The target was a PqqD family protein of the HPr-rel-A system from Aquisalimonas.

Target sequence: MNYRVVPESMVTAWAGNRLLVFLRDEESTHLLSPEAGLSLSVLVERAGFPLGAGDVARAWPGGAPPPHQGELLQLLEGLARAGIIEQCPRH

Starting nanobody, numbered sequentially along the chain: QVQLVESGGGLVQAGDSLRLSCAASGRLSSIDLMAWFRQAPGKEREFVAAIERSSPTTYYADSVRGRFTISKDNAKNTVNLRMNSLKSEDTAIYYCAAISSDGGVILLDRPANAYWGQGTQVTVSS

In silico complex, binder last:
Amino acid sequence: MNYRVVPESMVTAWAGNRLLVFLRDEESTHLLSPEAGLSLSVLVERAGFPLGAGDVARAWPGGAPPPHQGELLQLLEGLARAGIIEQCPRH
Amino acid sequence: QVQLVESGGGLVQAGDSLRLSCAASGRLSSIDLMAWFRQAPGKEREFVAAIERSSPTTYYADSVRGRFTISKDNAKNTVNLRMNSLKSEDTAIYYCAAISSDGGVILLDRPANAYWGQGTQVTVSS
């Protein structure tokens, strides 16, 4: 399973160690946990290119180790359930 | 389980200040944010302010930024809202909320994982 940001779907801003996400179409504001925010920042950097959880972990921003892959999958699926990212089946 | 009790509401004149307090008890270990929401007659409940439990970071709705201040006392598990320069449009029932994330995500407008107090009335007359 891969995940991507839909281009131009959102505005993001950091507030401390949490990422604020405004979804343009829904006009809704989400506040992310520190690790969910870092996960999204990796996907935003890729400008809509789909990544798997392993790719996100490999690109993890410096300072702390990435979450275990099972935990990272749960964070990415939480972002997808919130409509912040989309799931991209691998075929 | 988390219990929240609000106090400090009342009737004030426009331009006055008021301080709300929220006492929290129960299992707080999973709570990420303490927050205030409000609901005016005929309107949906709306976000006012939040503070993180484990850091000093705060969040404010645009309508109250610069007038309201959220603060906490972790030793007493209390959260306060100091409301300055009150306006008639601030008239509402104010609710304390204890919020945890859902898969690392909190929808600030309608948090999915929240405990709520019973509310305290604030009325601002002109």

All structures and binding effects here were computed rather than measured, and the predictions may be mistaken.

## Mutant 1: positions 33, 103 and 105

Predicted affinity after changing the binder's leucine 33 to valine, glycine 103 to arginine and valine 105 to methionine stood far below that of the parent sequence. Leu33, in CDR1, had rested against target Leu31. In CDR3, Val105 had met target His30 and Leu32, while Gly103 grazed helical Leu75, Gly78 and Arg81. The mutant could not be placed reliably. An arginine near target Arg81 may have brought crowding and repulsion, but no substitution could be singled out.

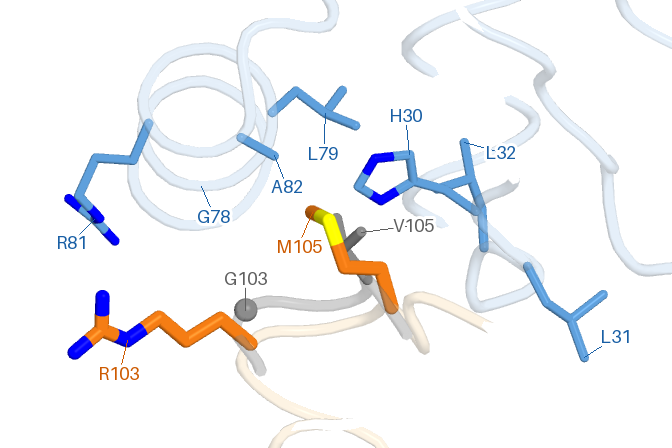
Valine 105 to methionine and glycine 103 to arginine near target His30, Leu32 and Arg81, with old side chains gray, new ones orange and target residues blue. Here and below, any dashes link polar atoms that lie close in one sampled model; the text counts only contacts that most of the models share.

## Mutant 2: position 108

For leucine 108 to tyrosine, the predicted binding verdict was strongly unfavorable. This CDR3 leucine had made a backbone hydrogen bond with target Thr29 and laid its side chain against Leu31, both on a target strand. With tyrosine, no dependable complex emerged, suggesting that the ring or its hydroxyl did not fit there.

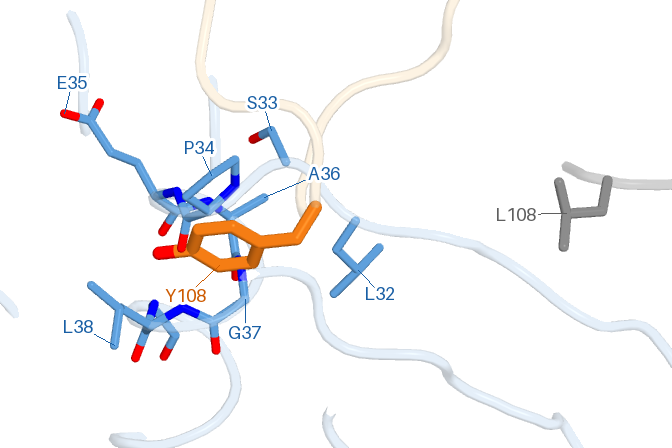
Leucine 108 to tyrosine, overlaid on the parent's pose, with target Leu32, Ser33 and Pro34.

## Mutant 3: position 108

Changing leucine 108 to phenylalanine greatly diminished predicted binding. The binding mode was again uncertain. Since phenylalanine lacks the hydroxyl, the bulky, flat ring was the likelier obstacle to replacing leucine beside target Leu31.

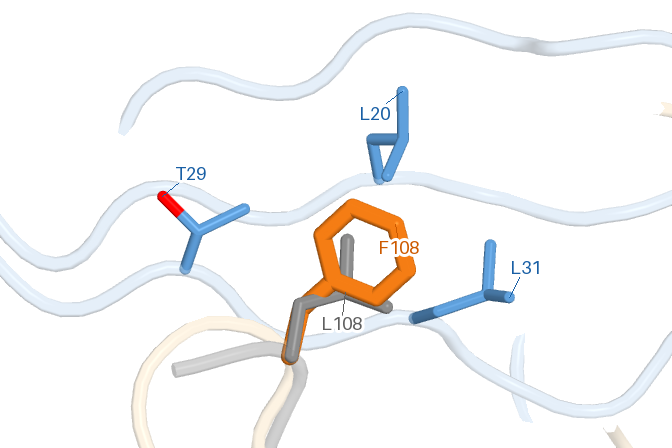
Leucine 108 to phenylalanine with target Leu20, Thr29 and Leu31.

## Mutant 4: positions 33, 59 and 106

Modelled affinity after leucine 33 to arginine, tyrosine 59 to methionine and isoleucine 106 to leucine fell far below the parent's. Binder Leu33 and Tyr59, the latter in CDR2, had both covered target Leu31, and Tyr59 also reached Ala15. In CDR3, Ile106 had bonded to target Leu31 backbone to backbone. No reliable arrangement remained, perhaps because so much changed around one hydrophobic residue.

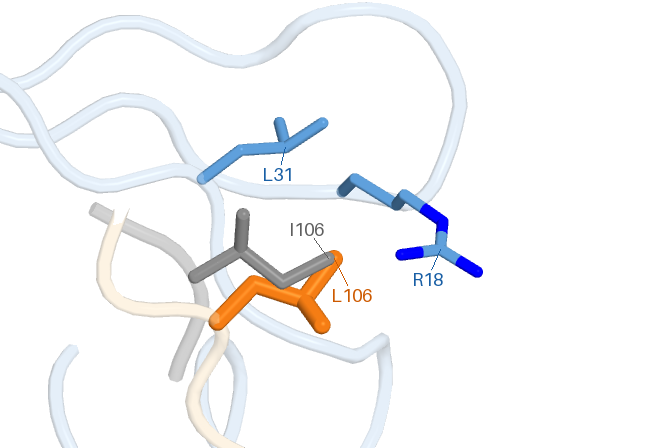
Isoleucine 106 to leucine with target Arg18 and Leu31.

## Mutant 5: position 99

For isoleucine 99 to valine, the computed verdict was favorable, and this mutant became the parent sequence. Neither side chain at this CDR3 position touched the target consistently, so the contacts did not explain the gain. Removing one carbon may have helped the loop settle.

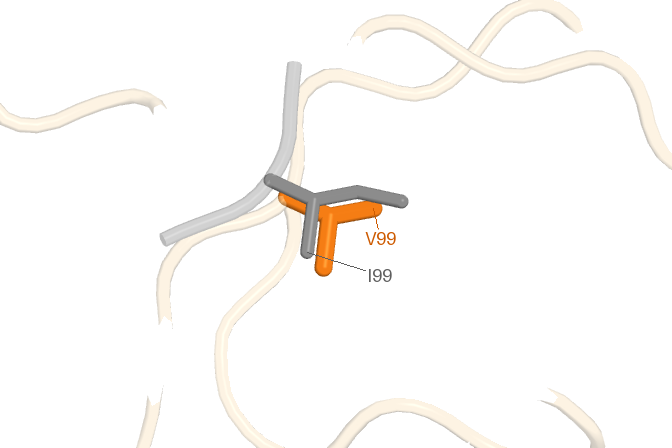
Isoleucine 99 to valine, with no target residue close enough to draw.

## Mutant 6: positions 102, 105 and 107

The mutant combining aspartate 102 to glycine, valine 105 to tyrosine and leucine 107 to valine showed greatly diminished predicted binding. Glycine gave up the salt bridge between CDR3 Asp102 and target Arg81. Tyr105 kept target His30 and Leu32 but exchanged Leu79 for Ala82, while Val107, like the leucine, lay against His30.

New contacts, including binder Thr57 with target Ala15 and binder Leu108 with target Thr29, did not compensate. The lost charge pair was a plausible cost, though it was not tested alone.

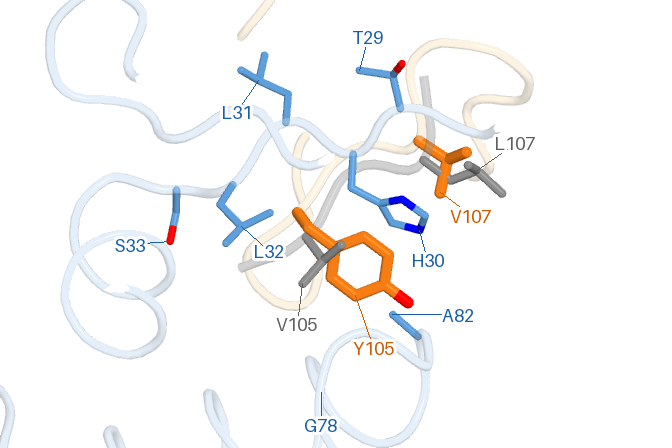
Valine 105 to tyrosine and leucine 107 to valine with target His30, Leu32 and Ala82.

## Mutant 7: position 108

Expected affinity after leucine 108 to isoleucine stood far below the parent's. The backbone bond to target Thr29 and the contact with Leu31 both survived, leaving the loss unexplained by contacts. Isoleucine branches closer to the backbone than leucine, so the site may have been sensitive to shape as well as size.

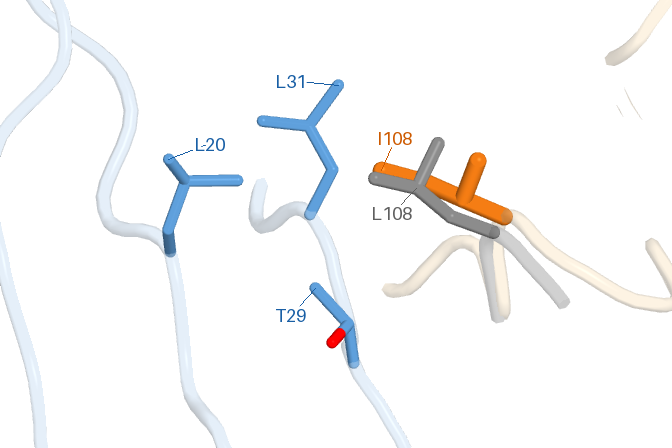
Leucine 108 to isoleucine with target Leu20, Thr29 and Leu31.

## Mutant 8: position 33

For leucine 33 to tryptophan, the modelled verdict was strongly unfavorable. Leucine had touched target Leu31, whereas the mutant found no trustworthy placement. The indole was probably too large for a spot shared with binder Tyr59 and Leu108.

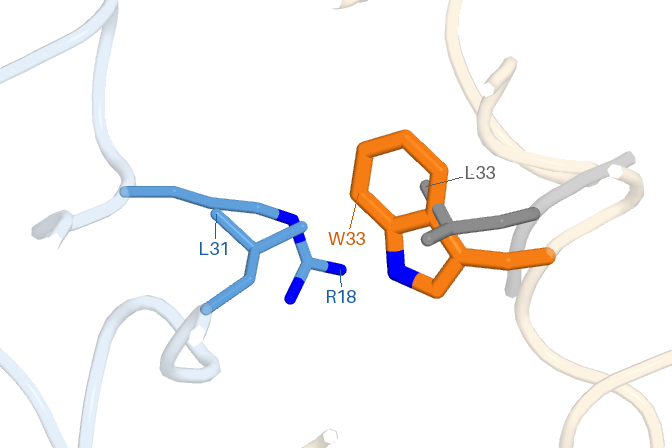
Leucine 33 to tryptophan with target Arg18 and Leu31.

## Mutant 9: position 104

Changing glycine 104 to tyrosine diminished predicted binding. This CDR3 position kept its backbone bond to target Ser33, and the ring reached helical Gln74 and Leu75. Binder Thr57 also gained target Ala15. However, binder Asp102 lost its salt bridge to target Arg81, and binder Val105 traded target Leu32 and Leu79 for Ile84. The ring apparently won its contacts by displacing its neighbors.

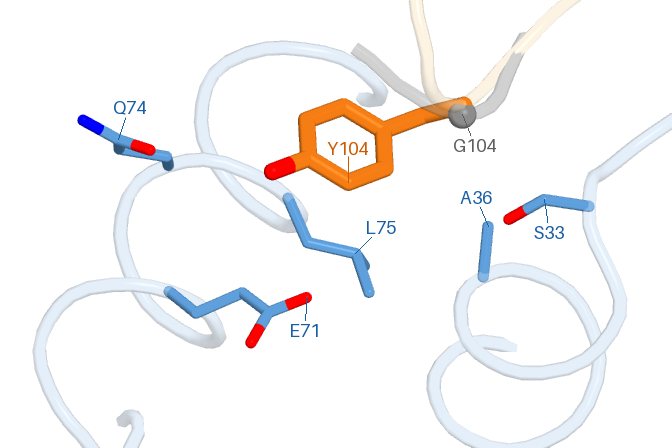
Glycine 104 to tyrosine with target Ser33, Gln74 and Leu75.

## Mutant 10: positions 106, 107 and 108

Computed affinity after isoleucine 106 to tryptophan, leucine 107 to isoleucine and leucine 108 to valine lay far below the parent's. These binder residues had run alongside target Thr29, His30 and Leu31, pairing backbones as in a β-sheet. No convincing complex formed. Side chains can disturb such pairing by shifting the backbone, though any of the three might have been responsible.

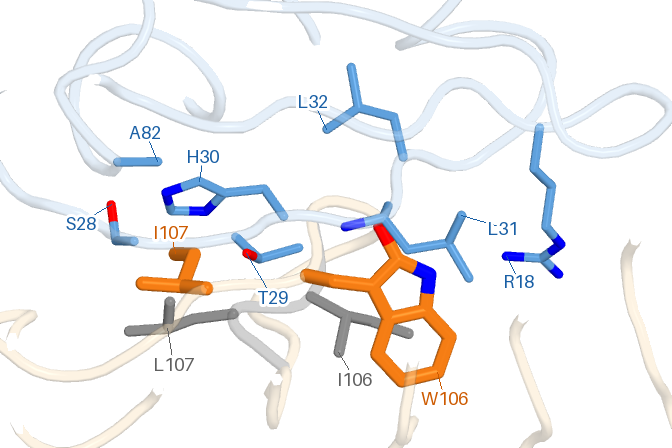
Isoleucine 106 to tryptophan and leucine 107 to isoleucine with target Thr29, His30 and Leu31.

## Mutant 11: positions 29, 53 and 57

For the binder's serine 29 to aspartate, arginine 53 to tryptophan and threonine 57 to asparagine, the predicted verdict was favorable, and all three entered the parent sequence. Position 29 in CDR1 and position 53 in CDR2 had no lasting target contact before or after. Asn57, also in CDR2, only brushed target Ala15, as threonine had. Altered loop shape or a more negative net charge may have helped, but the contacts offered no explanation.

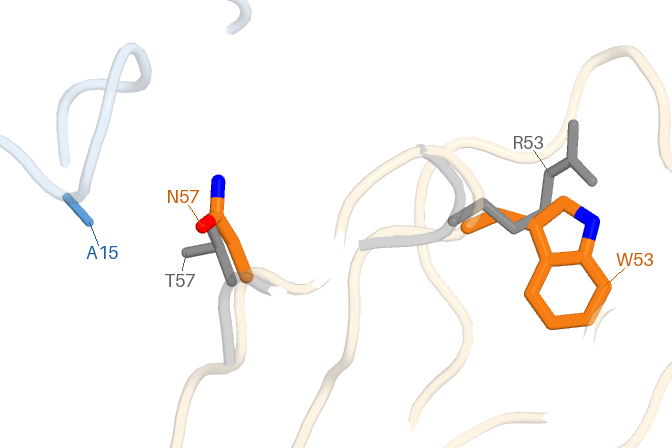
Threonine 57 to asparagine and arginine 53 to tryptophan with target Ala15.

## Mutant 12: positions 106, 107 and 108

The mutant carrying isoleucine 106 to glutamate, leucine 107 to phenylalanine and leucine 108 to methionine had greatly diminished modelled binding. The segment that had paired with target Thr29 through Leu31 now held a charge, a ring and a flexible chain, and the complex was poorly defined. Their separate effects could not be resolved.

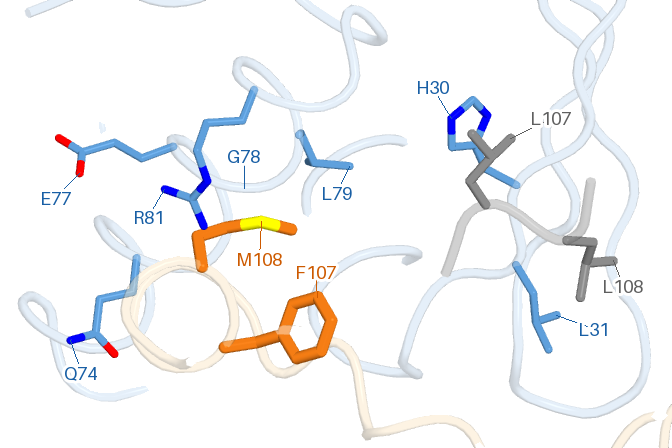
Leucine 108 to methionine and leucine 107 to phenylalanine, overlaid on the parent's pose, with target His30, Leu31 and Arg81.

## Mutant 13: position 108

Predicted affinity after leucine 108 to isoleucine, now in the updated parent sequence, stood below that parent's, though less sharply than before. The bond to target Thr29 and contact with Leu31 again persisted. A loss in both backgrounds strengthened the inference that leucine's particular shape mattered.

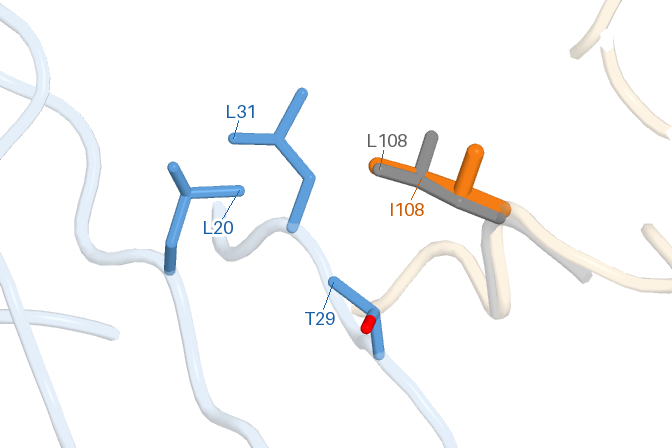
Leucine 108 to isoleucine with target Leu20, Thr29 and Leu31.

## Mutant 14: position 106

For isoleucine 106 to tryptophan alone, the computed verdict was strongly unfavorable. Isoleucine had held a backbone bond to target Leu31, but the mutant could not be positioned with confidence. Tryptophan may have been too bulky, and it lacks the β-branching that suits an extended strand.

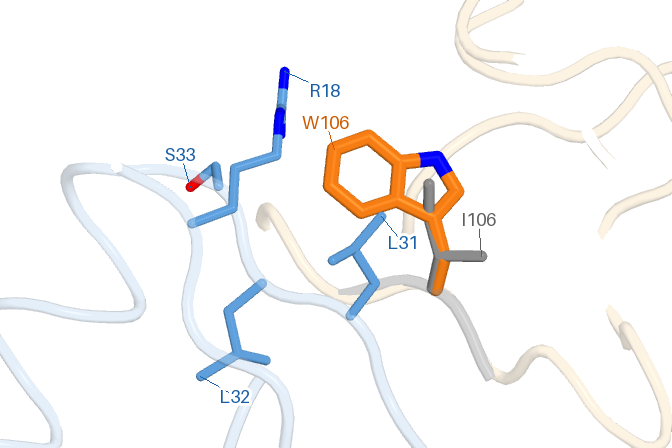
Isoleucine 106 to tryptophan with target Arg18, Leu31 and Ser33.

## Mutant 15: position 106

Changing isoleucine 106 to leucine greatly diminished expected binding. The backbone bond to target Leu31 remained, while binder Tyr59 shifted from target Leu20 to Arg18. Because leucine matches isoleucine in size, bulk alone could not account for this position's sensitivity. Every replacement tried here lacked β-branching, which may have braced the paired strand.

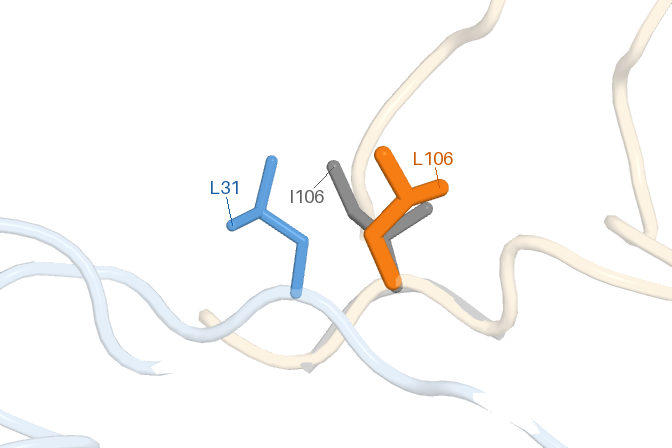
Isoleucine 106 to leucine with target Leu31.

## Mutant 16: position 105

Modelled affinity after valine 105 to glutamate fell far below the parent's. Valine had nestled among target His30, Leu32 and Leu79, where strand met helix. The mutant gave no credible complex, probably because a carboxylate is costly to strip of water in such a largely nonpolar site.

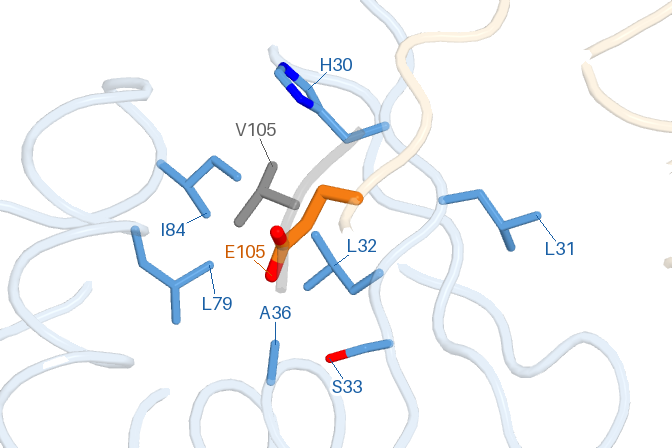
Valine 105 to glutamate with target His30, Leu32 and Leu79.

## Mutant 17: position 108

For leucine 108 to glutamine, the predicted verdict was strongly unfavorable. The arrangement that had held leucine against target Thr29 and Leu31 gave way to an uncertain one. Glutamine is similar in size but polar, so the site appeared to need hydrophobicity as well as shape.

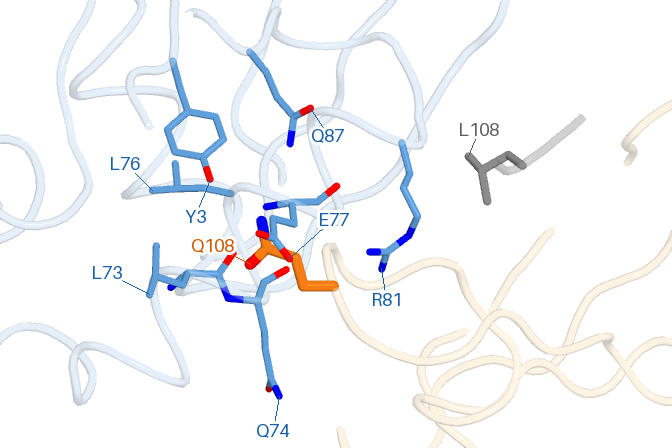
Leucine 108 to glutamine, overlaid on the parent's pose, with target Gln74, Glu77 and Arg81.

## Mutant 18: position 107

Changing leucine 107 to asparagine enhanced predicted binding, and the substitution joined the parent sequence. Leucine had simply rested against target His30, whereas asparagine kept that contact and added a hydrogen bond. Binder Leu108 also gained side-chain contact with target Thr29, although binder Asp32 lost a salt bridge to target Arg18 and binder Val105 lost target Leu32. A small amide presumably suited the polar imidazole well enough to outweigh those losses.

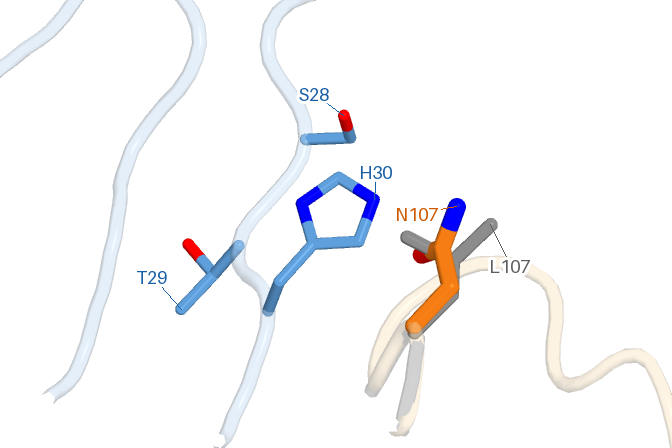
Leucine 107 to asparagine with target Ser28, Thr29 and His30.

## Mutant 19: positions 102, 106 and 109

Computed affinity after aspartate 102 to leucine, isoleucine 106 to leucine and aspartate 109 to tryptophan stood far below the parent's. In CDR3, Asp102 had paired with target Arg81, Ile106 with the Leu31 backbone, and Asp109 had hydrogen-bonded to the Thr29 backbone. No dependable complex remained. Leucine at 106 had already been costly alone, so the loss could not be assigned to the aspartates.

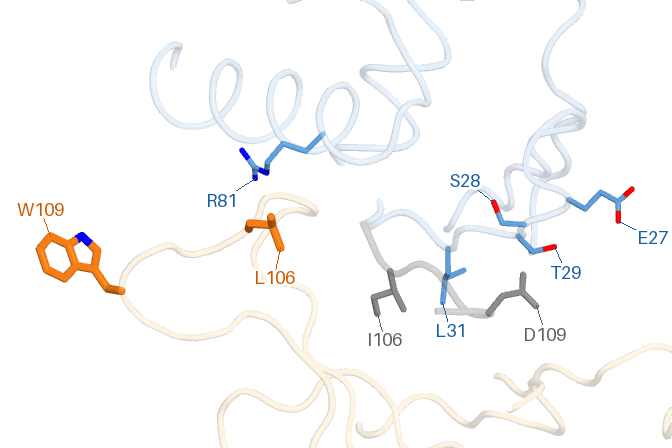
Isoleucine 106 to leucine and aspartate 109 to tryptophan, overlaid on the parent's pose, with target Thr29, Leu31 and Arg81.

## The resulting design

Mutant 18 was the best overall, with a confidently modelled interface and predicted binding far better than at the start. It carried serine 29 to aspartate, arginine 53 to tryptophan, threonine 57 to asparagine, isoleucine 99 to valine and leucine 107 to asparagine.

Final sequence: QVQLVESGGGLVQAGDSLRLSCAASGRLDSIDLMAWFRQAPGKEREFVAAIEWSSPNTYYADSVRGRFTISKDNAKNTVNLRMNSLKSEDTAIYYCAAVSSDGGVINLDRPANAYWGQGTQVTVSS

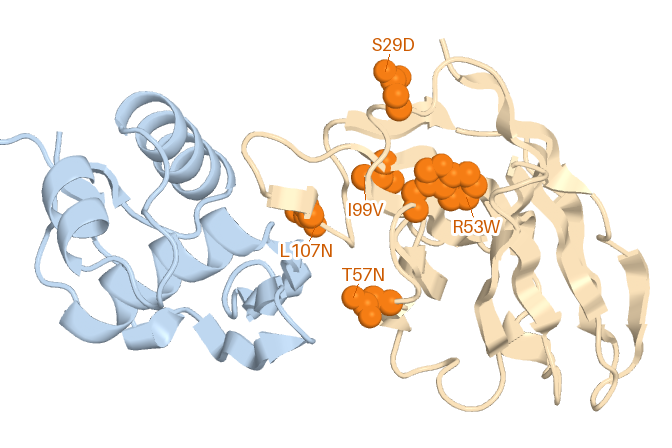
The final complex, with the target pale blue, the binder pale orange and side chains differing from the start as orange spheres.

## What the predictions favored

The predictions favored a CDR3 lying along the target strand, with the backbones of binder Gly104, Ile106 and Leu108 bonded to target Ser33, Leu31 and Thr29, respectively. They preferred glycine at 104, a compact hydrophobic residue at 105, β-branched isoleucine at 106 and specifically leucine at 108. At 107, a small hydrogen-bonding partner for target His30 did better than leucine.

Around this core, binder Leu33 and Tyr59 covered target Leu31. Binder Glu52 and Asp102 paired with target Arg18 and Arg81, and binder Asp109 bonded to the target Thr29 backbone. These acidic residues appeared worth keeping, though none was tested alone.

The predictions disfavored aromatic rings at binder positions 33, 104, 106 and 108, glutamate at 105, glutamine at 108, and even exchanges between leucine and isoleucine at 106 and 108. They favored leaving that close fit intact, matching the polarity of target His30, and seeking further gains at loop positions with little or no target contact.